The target is a putative pre-16S rRNA nuclease from bacteria.

Target sequence: MELLSTGNMENENRILALDIGEKRVGTAISDPLGYTAQPGPTLERKPEEQFWRKLEELLATWSVRCAVVGLPIGLGGQKTSPSYIAVMEFLRQAQQKWPEIEWKTWDERLTTTQAIQILSAAPGKKRRDKSLRDQIAAQLILDSYLRSPKGRSGV

Starting binder sequence: MDEFDRIIEESEQWLVKNKYSPEQAKFTLMLAYRRLQELMGKDPEERRALKRYGKELRRIYLKIKKLRQ

Every structure here, and every gain, loss or lack of change in binding, is a computed prediction rather than a measurement.

## Candidate 1: positions 26 and 38

With Lys26→Pro and Glu38→Gln, the binder ranked far lower than the starting design and could not be placed reliably on the target. Lys26 had made no consistent contact, while Glu38 had formed a salt bridge with the target's Arg147. Proline cannot donate a backbone hydrogen bond and may have disrupted the binder's second helix, though its effect was not isolated.

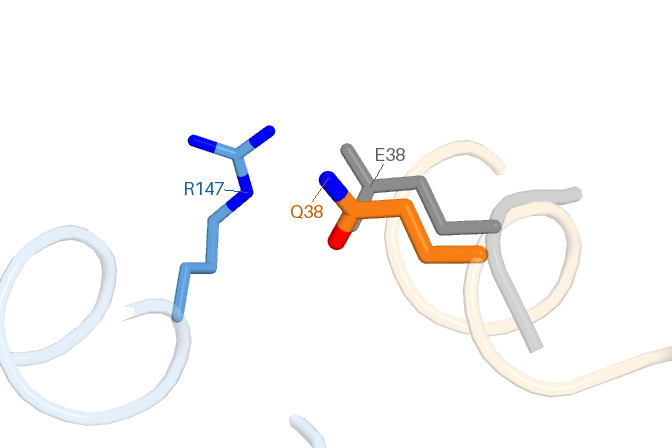
Glu38→Gln near the target's Arg147, with the variant laid onto the earlier pose, the old side chain gray, the new one orange and the target blue. The close-ups each come from a single predicted structure, whose polar contacts are dashed; the text counts only contacts that most of the models share.

## Candidate 2: positions 20 and 27

Tyr20→His with Phe27→Tyr greatly reduced predicted binding. In the binder's loop, His20 still touched the target's Pro39 but lost tyrosine's hydrogen bond to its backbone. Phe27 had rested on the target's Ile118, Ile136, Gln139 and Leu140; Tyr27 kept the isoleucines and reached Leu119 but left Gln139 and Leu140. A hydroxyl may have suited this mostly hydrophobic patch poorly, but either substitution could have been responsible.

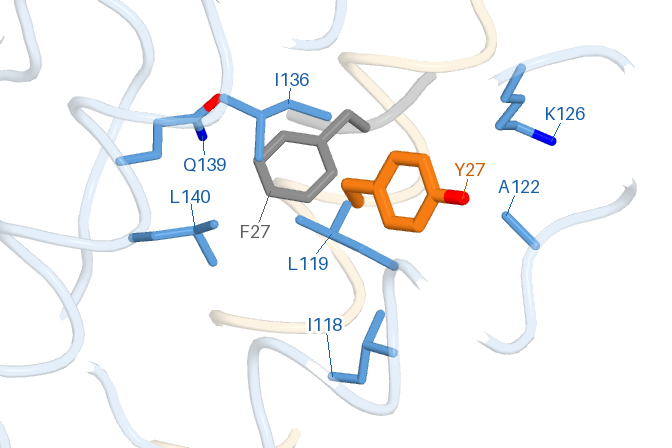
Phe27→Tyr among the target's Ile118, Leu119, Ile136, Gln139 and Leu140.

## Candidate 3: position 10

Glu10→Ser, in the binder's first helix, left predicted binding essentially unchanged and was not kept. Glutamate had formed a salt bridge with the target's Arg14 and touched Pro32. Serine instead hydrogen-bonded to the target's Gln38, while the binder's Ser11 lost its own bond to that residue. The gains and losses apparently balanced.

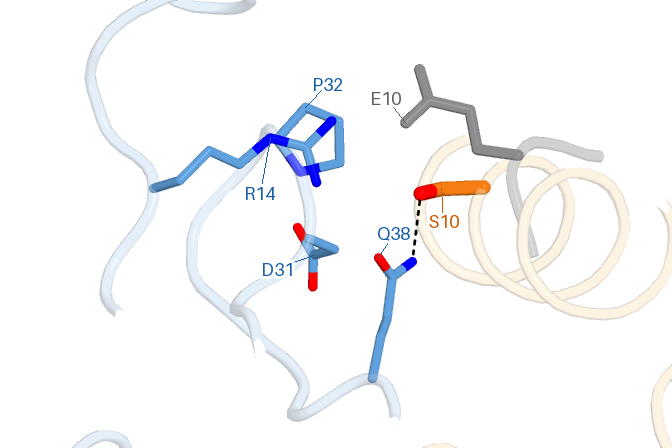
Glu10→Ser beside the target's Arg14, Pro32 and Gln38.

## Candidate 4: positions 15 and 38

The candidate carrying Leu15→Gln and Glu38→Asp ranked far lower. Leu15 had lain against the target's Pro39, whereas polar Gln15 found no lasting partner, and the binder shifted on the target. Asp38 preserved the salt bridge with the target's Arg147, so the lost hydrophobic contact seemed the likelier cause.

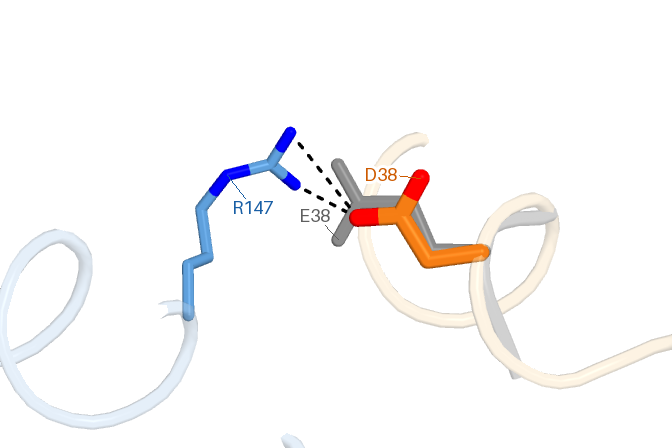
Glu38→Asp near the target's Arg147, with the old binder laid onto the new pose.

## Candidate 5: position 10

Predicted binding was sharply reduced by Glu10→Pro. Proline gave up the salt bridge with the target's Arg14 and only grazed Pro32. Serine had lost the same bridge at no evident cost, so the penalty probably came from proline straining the first helix or offering no replacement hydrogen bond.

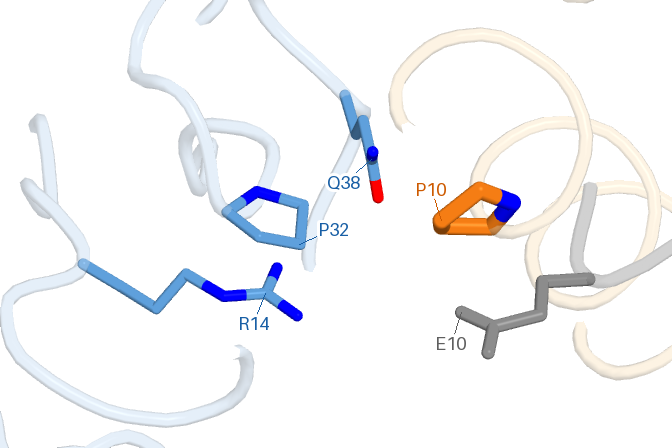
Glu10→Pro beside the target's Arg14, Pro32 and Gln38.

## Candidate 6: positions 14 and 24

Together, Trp14→Met and Gln24→Leu improved predicted binding, and this became the best design so far. Trp14 had touched the target's Ile29, Pro39 and Trp62 and hydrogen-bonded to the Pro39 backbone; the slimmer methionine lay against Gln38 and Trp62. In the second helix, Leu24 traded glutamine's hydrogen bonds with the target's Gln135 backbone and Gln139 for packing on Leu132 and Gln135, while staying on Pro39. The binder's Tyr20 also lost its bond to the Pro39 backbone. A better nonpolar fit may have outweighed the lost bonds, but neither substitution could be credited alone.

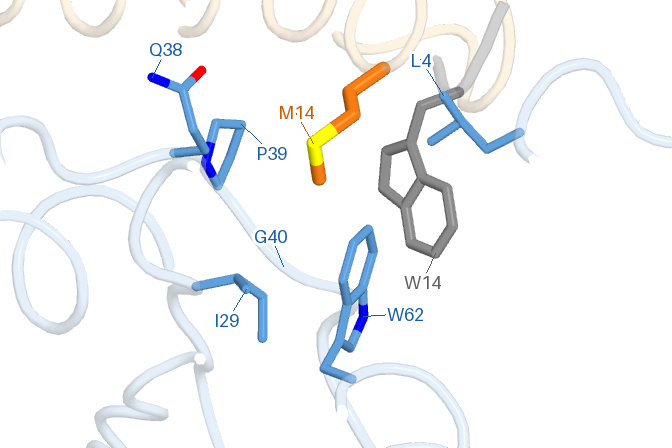
Trp14→Met among the target's Ile29, Gln38, Pro39 and Trp62.

## Candidate 7: positions 27 and 38

Phe27→Lys and Glu38→Gln gave a candidate that ranked far below the best design so far. Lysine hydrogen-bonded to the backbone of the target's Ile118 and touched Ile136, but no longer covered Gln139 or Leu140. The binder's Gln38, now neutral, scarcely reached the target's Arg147. Placing a charge on the hydrophobic patch was plausibly costly, although the lost salt bridge may have contributed.

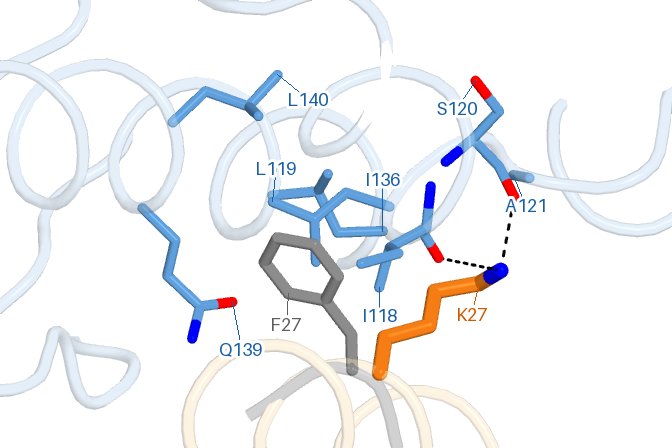
Phe27→Lys near the target's Ile118, Ile136, Gln139 and Leu140.

## Candidate 8: positions 6 and 24

Arg6→Asn with Leu24→Asp reduced predicted binding by a wide margin. Neither residue at position 6 held a consistent contact. Asp24 left the target's Pro39 and Gln135 and sat against Leu132 and Ile136, and contacts along the binder's first helix rearranged. Pressing a carboxylate against hydrocarbon side chains, where it would shed water without finding a partner, was the more likely problem.

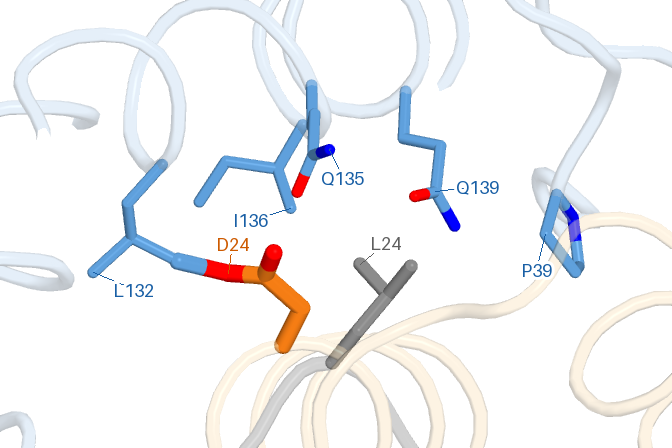
Leu24→Asp among the target's Pro39, Leu132, Gln135 and Ile136.

## Candidate 9: position 28

The single substitution Thr28→Leu ranked far lower. Threonine had touched the target's Gln38 and Pro39 and hydrogen-bonded to Gln139. Leucine packed against Pro39, Ile136 and Gln139 but could not form that bond. The binder also shifted, and its Glu23 lost a salt bridge with the target's Lys126. This site seemed to suit a small side chain with a hydroxyl.

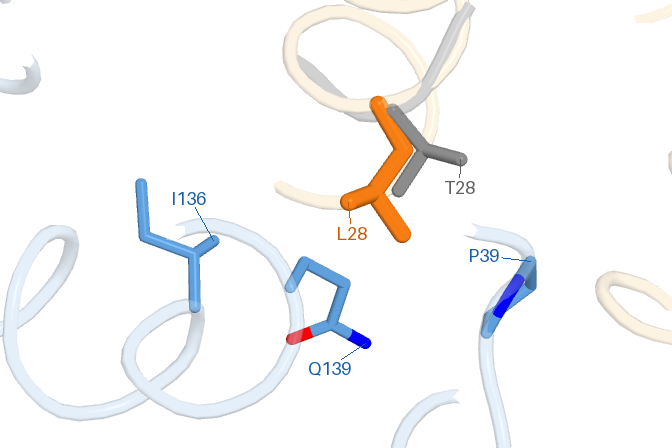
Thr28→Leu near the target's Pro39, Ile136 and Gln139, with the old binder laid onto the new pose.

## Candidate 10: positions 6 and 39

Combining Arg6→Ala with Leu39→Tyr reduced predicted binding. Ala6 brushed the target's Thr6, where arginine had had no regular partner, and Tyr39 lay on the target's Tyr35 as leucine had. These contacts did not explain the decline.

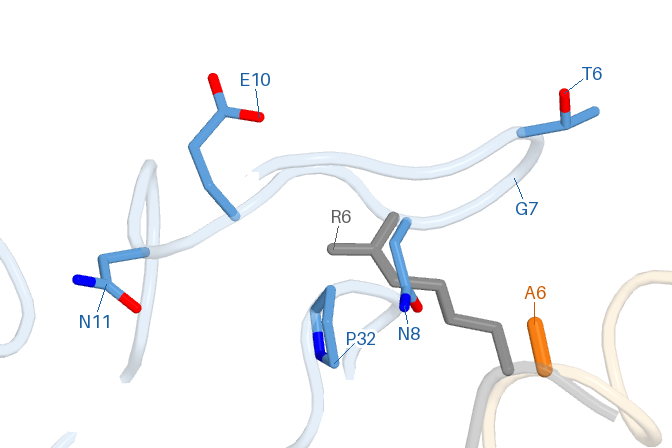
Arg6→Ala near the target's Thr6, Asn8 and Pro32.

## Candidate 11: positions 35 and 38

After Arg35→Glu and Glu38→Asp, the binder ranked far lower. Arg35 had packed against the target's Tyr35, Thr36 and Arg147, despite sharing the last one's charge, and had hydrogen-bonded to the Tyr35 backbone. Glu35 lost that bond but formed salt bridges with Arg147 and Arg152, while Asp38 kept the bridge to Arg147. Arginine's reach and backbone bond may have mattered more than matching charges, though the shorter Asp38 could have shared the blame.

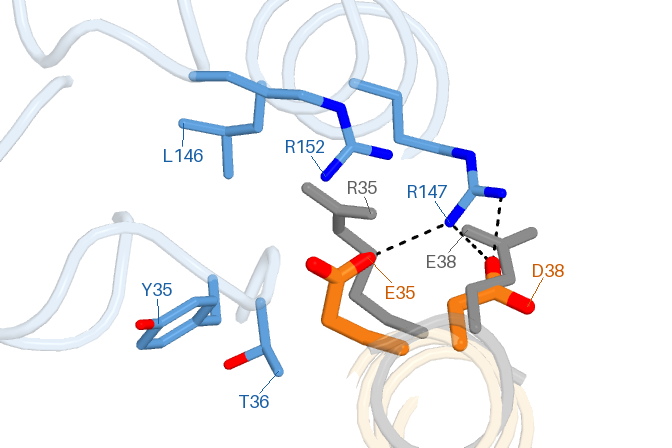
Arg35→Glu and Glu38→Asp facing the target's Tyr35, Thr36, Arg147 and Arg152.

## Candidate 12: positions 20 and 27

Tyr20→Leu with Phe27→Arg ranked far lower and yielded no trustworthy binding arrangement. Tyr20 had touched the target's Pro39 and bonded to the Gly40 backbone, while Phe27 had covered the patch around Ile118 and Ile136. Removing both rings and adding a charge probably undermined this region, but the new contacts could not be assessed.

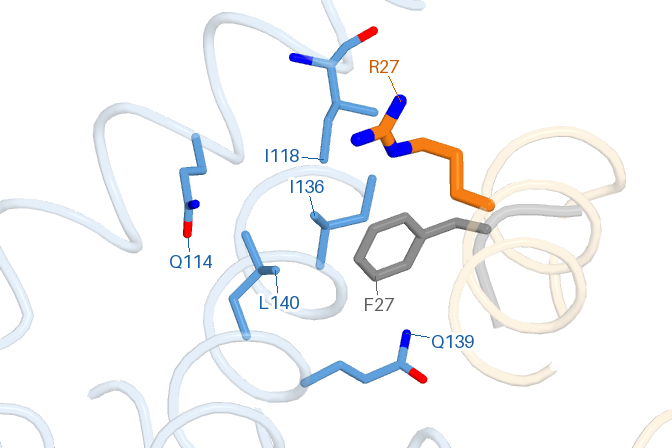
Phe27→Arg near the target's Ile118, Ile136, Gln139 and Leu140, with the variant laid onto the earlier pose.

## Candidate 13: position 10

Glu10→Ser, now made alongside Met14 and Leu24, ranked higher and became the best design so far. Serine again gave up the salt bridge with the target's Arg14 and took over the hydrogen bond to Gln38 from the binder's Ser11. This time it also stayed against the target's Pro32. That retained contact may explain why a previously neutral substitution helped: its value depended on the surrounding design.

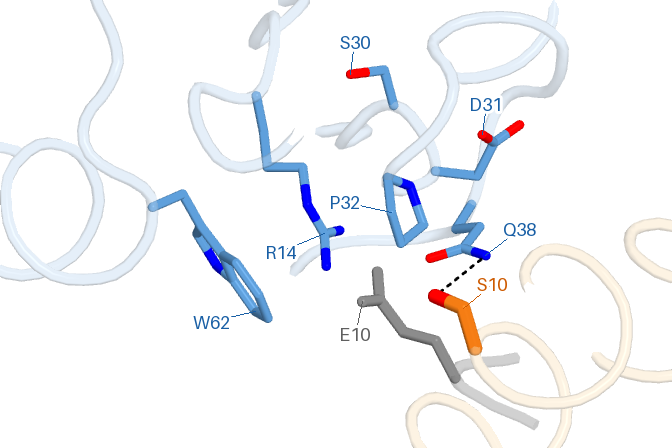
Glu10→Ser among the target's Arg14, Pro32 and Gln38.

## Candidate 14: position 14

With Met14→Gln, predicted binding was about unchanged, and methionine stayed. Glutamine rested on the target's Trp62 just as methionine had. Both are flexible and similar in length, suggesting that shape mattered more here than polarity.

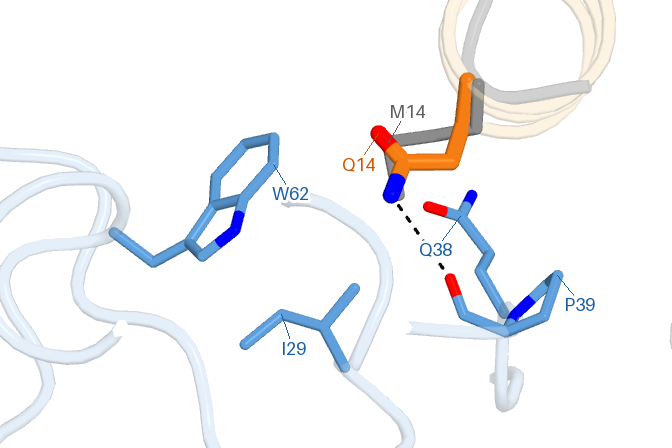
Met14→Gln beside the target's Trp62, Gln38 and Pro39.

## Candidate 15: positions 6 and 38

Arg6→Tyr plus Glu38→Leu ranked about level with the best design so far and was not carried forward. Tyrosine settled on the target's Pro32 and Leu33, which arginine had only skimmed. Leu38 lost the salt bridge with the target's Arg147, while the binder's Arg35 gained a hydrogen bond to the target's Leu146 backbone. The bridge was thus dispensable here, perhaps because the new contacts compensated.

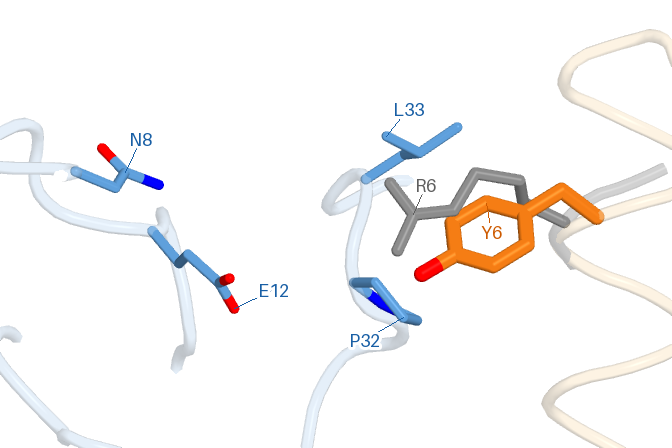
Arg6→Tyr near the target's Asn8, Pro32 and Leu33.

## Candidate 16: position 20

On its own, Tyr20→Leu greatly reduced predicted binding. Both residues touched the target's Pro39, so the contacts offered no clear explanation. A flat aromatic ring may have covered proline better than a branched chain, or supported the binder's loop.

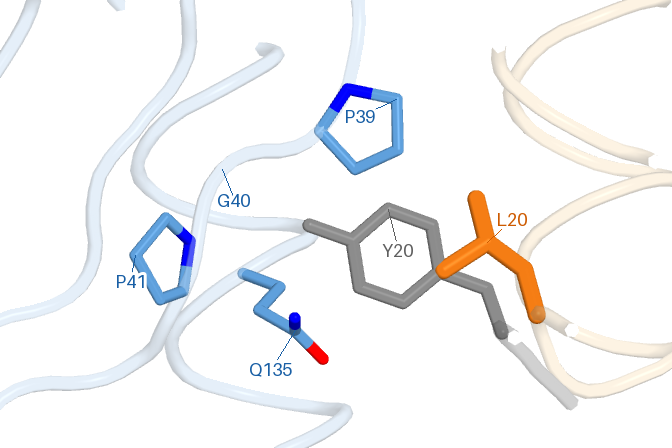
Tyr20→Leu beside the target's Pro39, Gly40 and Pro41.

## Candidate 17: positions 20 and 39

The pairing of Tyr20→Ile and Leu39→Ala ranked far lower. Isoleucine still met the target's Pro39, but the short Ala39 all but lost leucine's contact with the target's Tyr35. Given the result with Leu20, removing tyrosine might have been enough, leaving the cost of alanine uncertain.

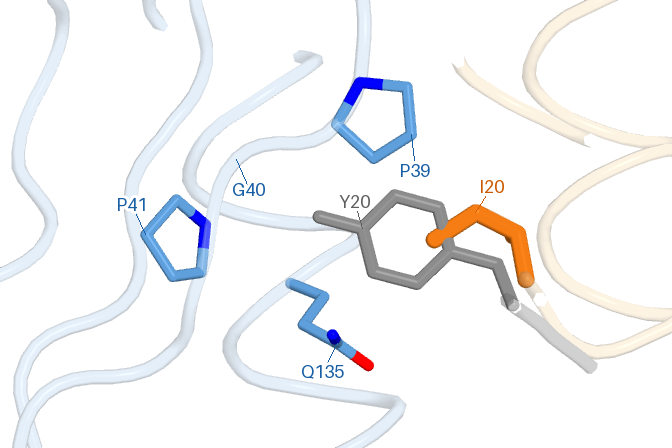
Tyr20→Ile beside the target's Pro39, Gly40 and Pro41.

## Candidate 18: position 14

Met14→Phe left predicted binding much reduced. The ring added contacts with the target's Ile29, Gln38 and Pro39 while keeping Trp62, and the binder's Ile7 lost touch with the target's Thr36. A wider set of contacts did not mean a better fit. Rigid bulk may have displaced the first helix, which would agree with the gain seen when Trp14 was replaced in candidate 6.

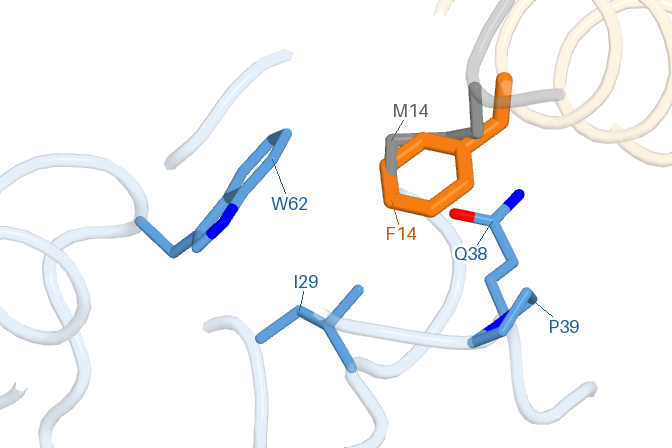
Met14→Phe among the target's Ile29, Gln38, Pro39 and Trp62.

## Candidate 19: position 31

Leu31→Ile left predicted binding roughly unchanged and was not adopted. Leucine had rested against the target's Asp143, whereas isoleucine only brushed Ala37 and Gln139. The binder's Arg34 also no longer sat close to the target's like-charged Arg147, which may have offset the looser packing.

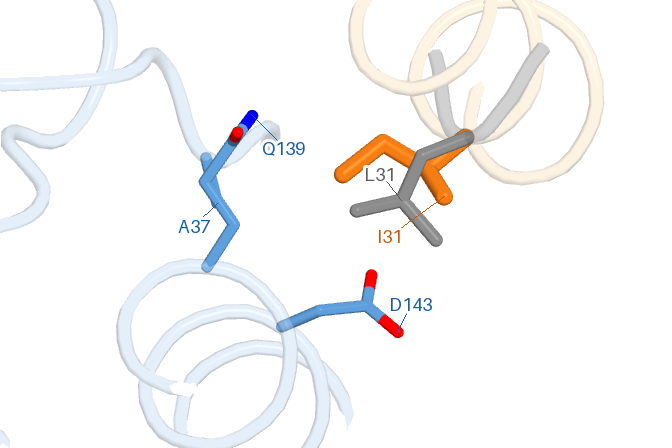
Leu31→Ile near the target's Ala37, Gln139 and Asp143.

## What the predictions favor

The best design overall was candidate 13, carrying Glu10→Ser, Trp14→Met and Gln24→Leu. It ranked far higher than the starting design, and its interface was predicted with confidence.

Final binder sequence: MDEFDRIIESSEQMLVKNKYSPELAKFTLMLAYRRLQELMGKDPEERRALKRYGKELRRIYLKIKKLRQ

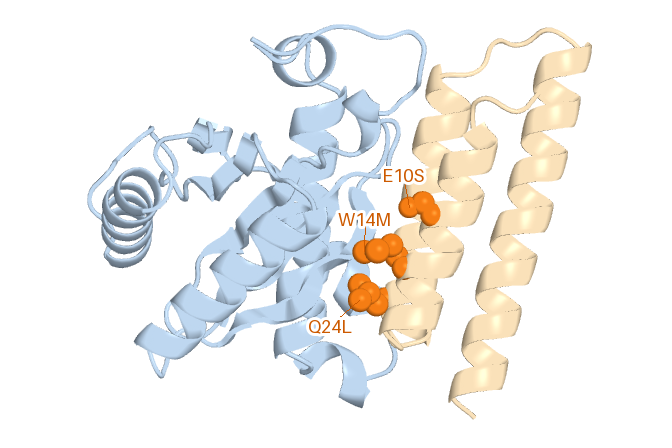
The final complex, with the target pale blue, the binder pale orange and the side chains that differ from the start shown as orange spheres.

The predictions favored a nonpolar center: the binder's Leu15, Tyr20 and Leu24 around the target's Pro39, with Leu24 reaching Leu132, and Phe27 on Ile118, Ile136 and Leu140. Tyrosine at 20 was directly supported by a single substitution, as was the small Thr28, bonded to the target's Gln139. Evidence for positions 15, 24 and 27 came only from paired substitutions.

In the first helix, the predictions favored serine at 10, bonded to the target's Gln38, and a flexible methionine or glutamine at 14 against Trp62. The binder's Phe4, Ile7 and Leu39 gathered around the target's Tyr35, and Arg35 bonded to its backbone, though none was tested alone. Position 31 tolerated isoleucine, and position 38 could lose its charge when accompanied by Tyr6.

The predictions argued against proline within the helices, charges at 24 or 27, branched aliphatic residues at 20, phenylalanine at 14 and leucine at 28. Added salt bridges or broader packing were not enough on their own, and this target appeared to favor side chains whose size and shape matched each site.